Nanobody variants against a bacterial Nudix hydrolase domain

The surface this nanobody covers on its target, a bacterial Nudix hydrolase domain-containing protein, spans strands, loops and helices, and mixes aromatic side chains with polar and charged ones.

Target sequence: MGFHDLYRMSSHAVITNHQQQVLLLKATYANQAWGLPGGGLDVGETIHQALLRECQEELGCTVEIAYLSGVYYHSAVNSHAFIFRCYLPEQAQIKLSDEHSAYEWFNLDELTDVQQKRVQDCLSFQGMVQSASF

Starting nanobody: QVQLVESGGGMVQPGGSLRLSCAASGFTSDDYLMSWVRRAPGKGPEWVSDILLINGRIWYADSVKGRFTISRDNAKNTLYLQMNSLKPEDTALYYCARIDVGGPYGLAHWGQGTQVTVSS

Co-folded model of the target and the binder:
């Protein structure tokens, strides 16, 4: 194995409000779960391009990327997820696409352990990109 | 392993009431979302209601607000859906689910469902 192995890749945004709650979107598909804005890369995209495209599609605005905080391998789906710190533009209004039925702000302690780690690494970022396997 | 078993479905006249139960086992943590989702004949899944186990935060789909109430019994690890003022369009197979909150892939465990039929 090795050189011919294939991996999925996705980019996701950690966006907070003034109360340091994290933005999650409720999917209308799959398991209808709450998840971070973002999604898989299209062929030929960089991880930054995919993040911006997905957030534009899902939130109706162009987010500001501050930094990449971590890269996480998720064995159940053979995917590397890239987690970015992002900000909404001033006075942006979230406009959901048909792919999501709601958005909501969550406290960190409301997230599952895996998501808490990814988000906490992002919010406490001090210049070293983190990595972990799940 | 996680198991979810729904019960309480049946036939009822329009305007009637039913209470669905979801007996949960195989997990003890409170960092999950419990959900009711329904599937009407010939349609895809439609979200009905969520409850966040850690703090009891609740959401409802617009189509059921004011008529349905989600709740749980902490001691029995059981989720409930009280359905009042039932309409024919509420006819569906109702599933209970345990869903990761903010998980990277929306991992979920599903029950096998309980049928609710509303007809005159």
């Amino acid at each position: 194995m090795g050189f011919h192995d294939l991996y999925r890749m996705s980019s996701h945004a950690v966006i907070t409000n003034h109360q340091q709650q994290v933005l999650l979107l409720k999917a209308t598909y799959a398991n209808q779960a709450w998840g971070l804005p973002g999604g898989g890369l299209d062929v030929g995209e960089t991880i930054h391009q995919a993040l911006l495209r997905e957030c534009q599609e899902e939130l109706g605005c162009t987010v500001e990327i501050a930094y990449l905080s971590g890269v996480y391998y998720h064995s159940a789906v053979n995917s590397h997820a890239f987690i970015f710190r992002c900000y909404l533009p001033e006075q942006a209004q979230i406009k959901l696409s048909d792919e999501h039925s709601a958005y909501e702000w969550f406290n960190l302690d409301e997230l599952t352990d895996v998501q808490q780690k990814r988000v906490q690494d992002c919010l406490s970022f001090q210049g070293m990109v983190q990595s972990a396997s799940f | 392993q996680v198991q979810l078993v729904e019960s309480g479905g049946g036939m009822v006249q329009p305007g009637g009431s039913l209470r669905l139960s979801c007996a949960a086992s195989g997990f003890t943590s409170d960092d999950y979302l419990m959900s009711w989702v329904r599937r009407a004949p010939g349609k895809g899944p439609e979200w009905v209601s969520d409850i966040l186990l850690i703090n009891g935060r609740i959401w409802y789909a617009d189509s059921v607000k004011g008529r349905f109430t989600i709740s749980r019994d902490n001691a029995k690890n059981t989720l409930y859906l009280q359905m009042n003022s039932l309409k024919p369009e509420d006819t569906a197979l109702y599933y209970c689910a345990r869903i990761d909150v903010g998980g990277p892939y929306g991992l979920a465990h599903w029950g096998q469902g309980t049928q609710v039929t509303v007809s005159s």

None of these nanobodies has been made or assayed, so every structure and outcome is a computed prediction. Numbering runs sequentially along each chain and follows no antibody scheme. Each variant is built from, and compared with, the best design so far.

1. Q: What follows from D50Y in CDR2 together with V101N in CDR3? A: The pair is predicted to be damaging and is dropped. Originally, D50 forms a salt bridge with target K26 and a hydrogen bond with target W34, while V101 rests against target F106, E110 and L111. The variant cannot be placed reliably. Losing the charge pair may hurt, but the two effects cannot be separated.

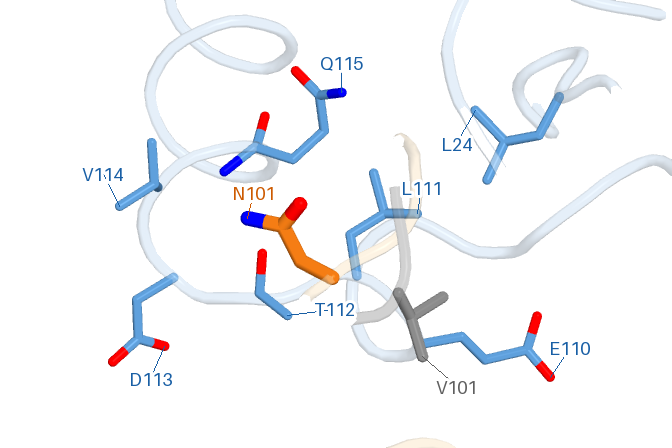
V101N is overlaid on the earlier pose near target E110, L111 and T112, with the old side chain gray, the new one orange and the target blue. Each close-up shows one of several predicted models, with close polar atoms joined by dashes; the description keeps to bonds found in a majority of the models.

2. Q: How does G106Y in CDR3 fare? A: It is predicted to be tolerated, with little change, and glycine stays. The backbone hydrogen bond to target N31 survives and the ring meets target A33, but binder Y105 loses its hydrogen bond to target S79. Gain and loss may cancel.

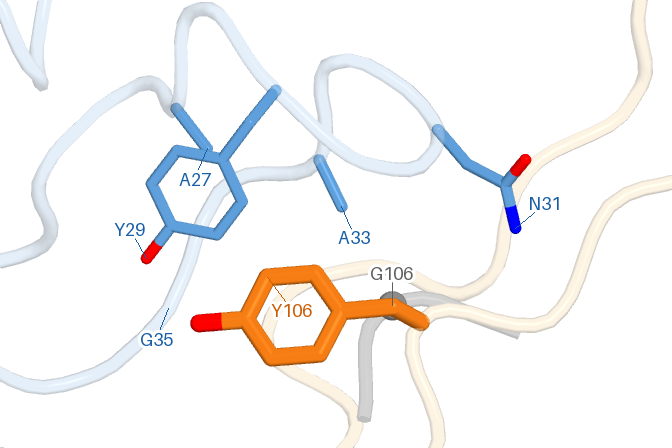
G106Y is shown with target Y29, N31 and A33.

3. Q: What does R57N do in CDR2? A: This replacement is predicted to be damaging, so arginine remains. R57 forms salt bridges with target E104 and E110 and a hydrogen bond to the backbone of target W105. The variant's pose is uncertain, but a short, neutral asparagine presumably cannot span those two acids.

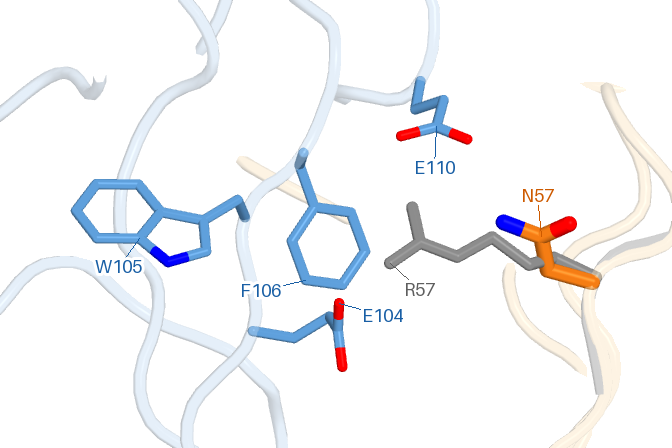
R57N is overlaid on the earlier pose beside target E104, W105 and E110.

4. Q: Suppose CDR3 takes I99D and V101G? A: Together they are predicted to be damaging, and the variant is set aside. They remove the side chains lying against target A33 and the patch around target F106, respectively. Placing a charge beside nonpolar A33 may be costly, though no dependable structure emerges and neither replacement is isolated.

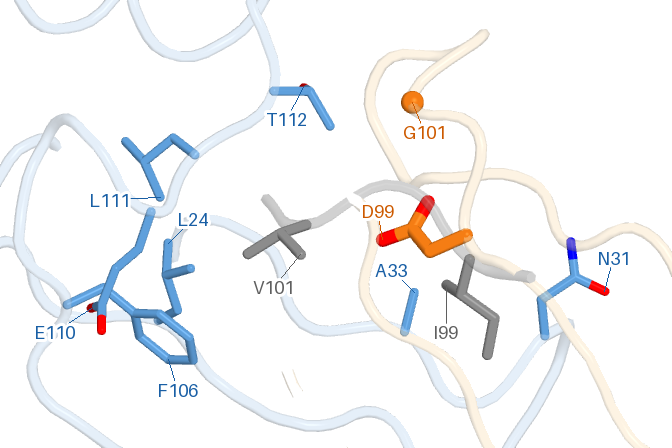
V101G and I99D are overlaid on the earlier pose near target A33, F106 and L111.

5. Q: What about S29D in CDR1 with P104D in CDR3? A: The combination is predicted to be advantageous, and both carry forward. P104 sits against target H74, V114 and R118, whereas D104 forms a salt bridge with that arginine. Binder position 29 has no lasting contact either way, which points to the new charge pair without proving it responsible.

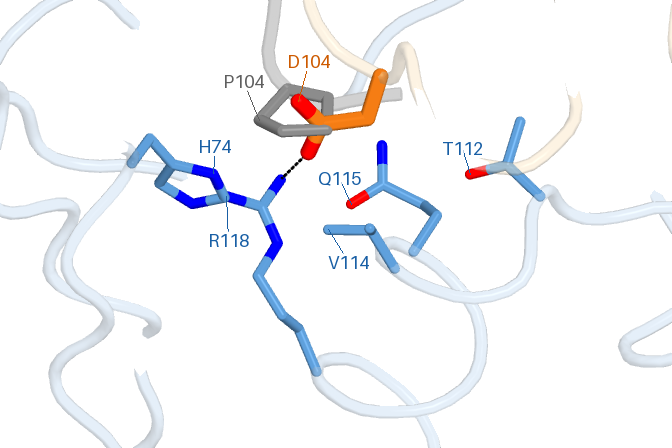
P104D is shown with target H74, V114 and R118.

6. Q: How do W59R, V101H and D104F act together? A: They are predicted to be severely damaging, and none is kept. Beforehand, W59 lies against target W34, E104 and F106, D104 pairs with target R118, and V101 only grazes target T112. No trustworthy pose results, but giving up aromatic packing and a salt bridge at once is a plausible cause.

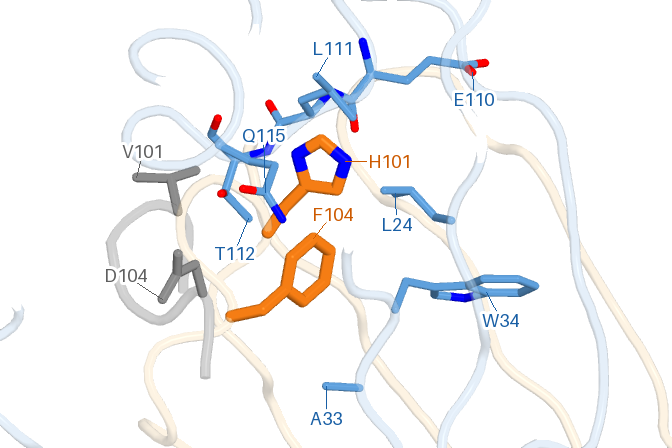
D104F and V101H are overlaid on the earlier pose near target W34, T112 and Q115.

7. Q: What comes of L33T, V101G and L107A? A: This set is predicted to be strongly advantageous and joins the best design so far. All three positions touch the target only lightly, before and after, so their own contacts do not explain it. Elsewhere, binder D31, D104 and Y105 gain hydrogen bonds to the target's D113 backbone, H12 and T112, respectively, while Y105 leaves target V77. Smaller side chains may let the loops settle differently. V101G also appears in variant 4, so its companions or background evidently matter.

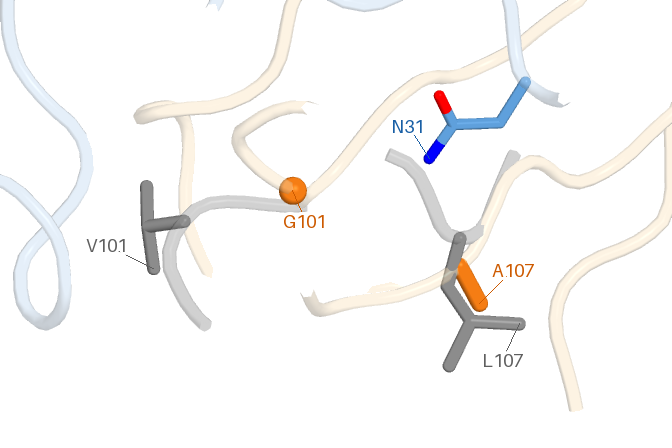
V101G and L107A are shown near target N31, with the old binder overlaid on the new pose.

8. Q: Where do D31P, R57G and D100G lead? A: The variant is predicted to be severely damaging and is discarded. D31 had hydrogen bonded to the backbone of target D113, D100 had brushed target T112, and R57 had bridged target E104 and E110. The new contacts are uncertain. Losing arginine fits variant 3, although proline and glycine could also disturb the loops.

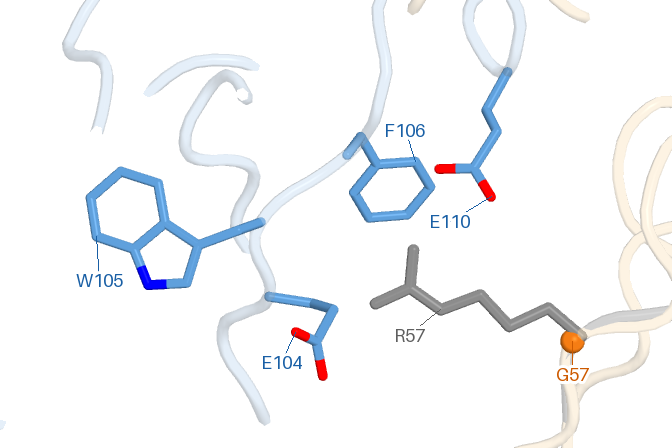
R57G is overlaid on the earlier pose beside target E104, F106 and E110.

9. Q: What is the effect of S35D in CDR1? A: It is predicted to be advantageous and is retained. Serine hardly reaches target K26, but aspartate forms a salt bridge with it, giving the lysine a second acidic partner alongside binder D50. Binder Y32 also gains contacts with target E110 and T112. Together these seem to outweigh the hydrogen bonds that binder D31 and Y105 lose to the target backbone.

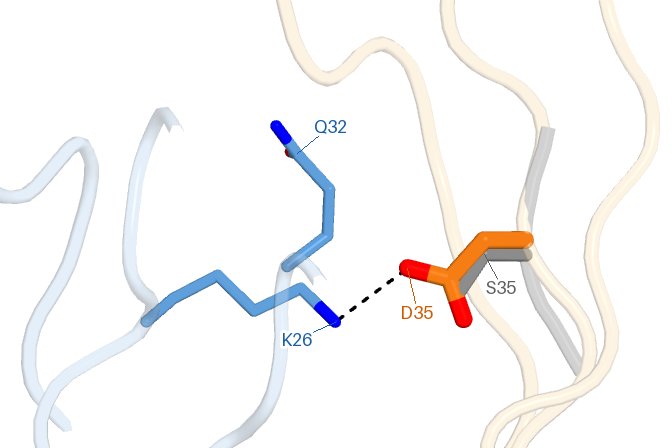
S35D is shown with target K26 and Q32.

10. Q: And Y32M, in the same loop? A: Methionine is predicted to be advantageous and carries forward. Tyrosine lies along target E110, L111 and T112, hydrogen bonding to the E110 backbone. Methionine keeps T112 and reaches target W34 and F106, whose rings probably suit its flexible, nonpolar chain. Binder Y105 also regains its hydrogen bond to the backbone of target Q115.

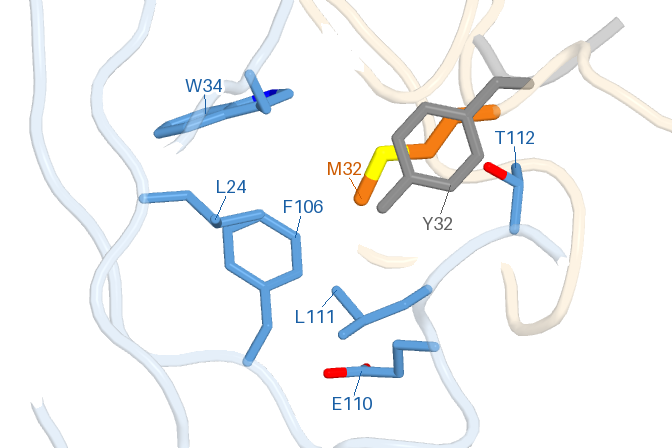
Y32M is shown with target W34, F106, E110 and T112.

11. Q: What happens with three asparagines, D35N, R57N and W59N? A: The trio is predicted to be severely damaging, and the best design so far stands. The replacements remove the charges that pair with target K26, E104 and E110, and the ring that meets target W34 and F106. With no reliable pose, the loss cannot be apportioned, but small neutral amides likely substitute poorly for such groups.

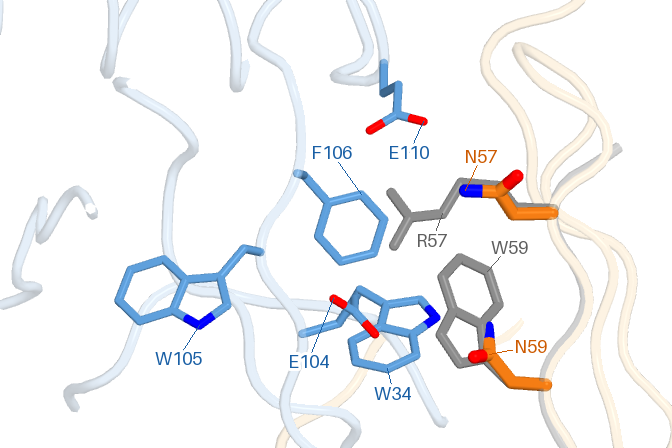
R57N and W59N are overlaid on the earlier pose near target W34, E104 and E110.

12. Q: How does the design respond to M32W, T33D and D50Y? A: These are predicted to be severely damaging and are left behind. W32 holds none of methionine's packing, and D33 loses threonine's faint contacts. Y50 leans on target K26 and W34 but lacks aspartate's salt bridge and hydrogen bond. Both variants containing D50Y fare worse, suggesting that the acid matters, though neither changes it alone.

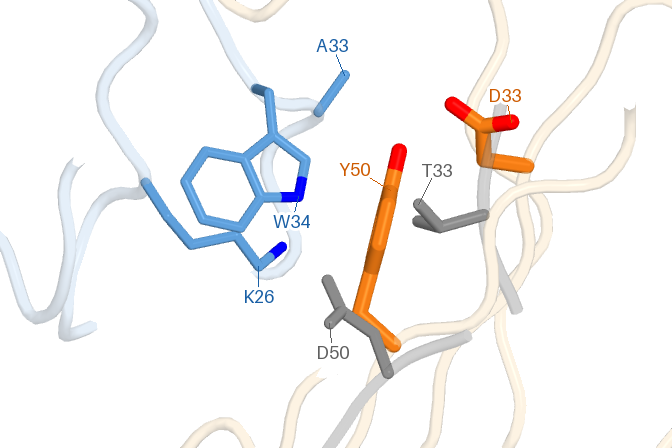
D50Y and T33D are shown with target K26, A33 and W34.

13. Q: What if M32W comes with Y105F? A: This pairing is predicted to be damaging and is not adopted. Here W32 contacts target L24, W34 and T112 and hydrogen bonds to the target E110 backbone, but misses target F106. Lacking a hydroxyl, F105 loses the bond to the target Q115 backbone, and it trades target V114 and R118 for V77 while keeping H74. The hydroxyl may hold the ring in place, but either replacement could be responsible.

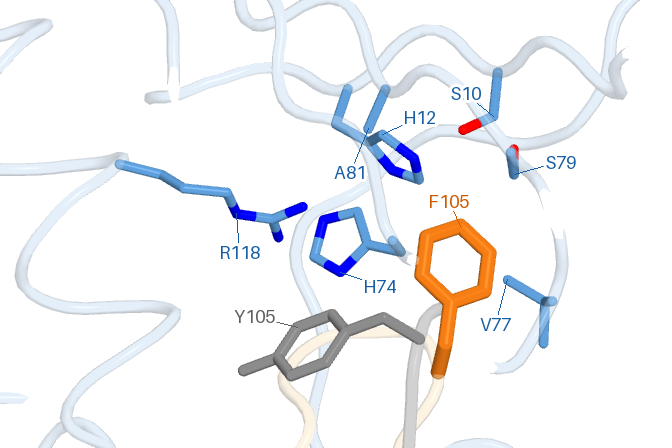
Y105F is shown with target H74, V77 and R118.

14. Q: What does D100E bring to CDR3? A: The longer acid is predicted to be advantageous and is kept. Both side chains merely skim target A33, so direct contact offers no explanation. Binder G102 gains a backbone-to-backbone hydrogen bond with target W34, suggesting an effect on loop shape.

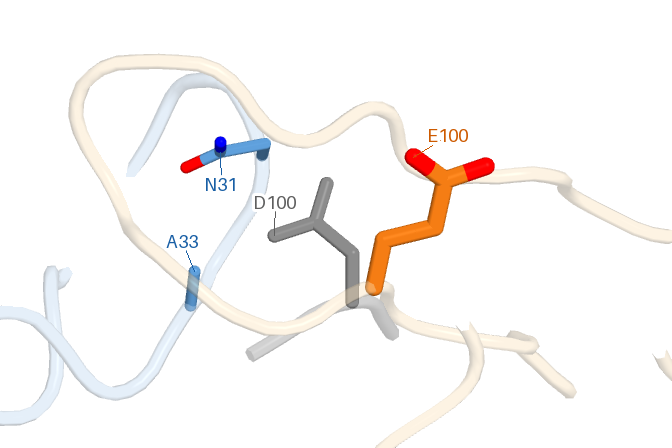
D100E is shown with target N31 and A33.

15. Q: How does G103I play out? A: Isoleucine is predicted to be damaging, so glycine stays. G103 lightly touches target N31 and A33 through G35, whereas I103 presses on target V114. Binder G101 gains a hydrogen bond to target T112, but binder Y105 loses target V114, Q115 and R118. The added bulk seems to displace the tyrosine.

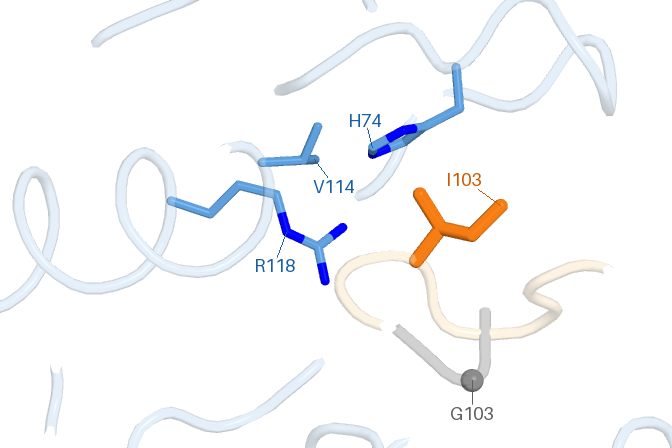
G103I is shown near target H74, V114 and R118, with the old binder overlaid on the new pose.

The best design overall is variant 14, which carries S29D, Y32M, L33T, S35D, D100E, V101G, P104D and L107A. It is predicted to be far better than the start, and its interface is modelled with confidence.

Final nanobody: QVQLVESGGGMVQPGGSLRLSCAASGFTDDDMTMDWVRRAPGKGPEWVSDILLINGRIWYADSVKGRFTISRDNAKNTLYLQMNSLKPEDTALYYCARIEGGGDYGAAHWGQGTQVTVSS

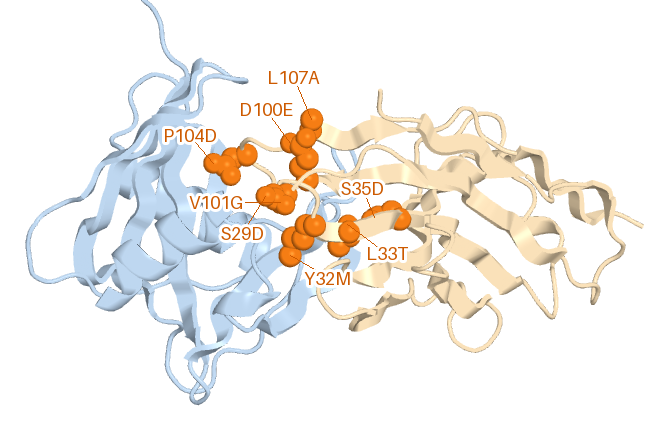
The final complex shows the target in pale blue, the binder in pale orange and the side chains that differ from the start as orange spheres.

For this target, the predictions favor matched charges: binder acids at 35 and 50 for target K26, arginine at 57 for target E104 and E110, and aspartate at 104 for target R118. They also favor binder methionine at 32 and tryptophan at 59 against target W34 and F106, and tyrosine at 105 against target H74, V114 and R118, with a hydrogen bond to the Q115 backbone. Small residues at binder 33, 101 and 107 do well as a group, and glutamate is preferred to aspartate at 100. The predictions argue against removing binder R57 or adding bulk at 103 and, less certainly because these come only in combinations, against tyrosine at 50, tryptophan at 32 and aspartate at 99.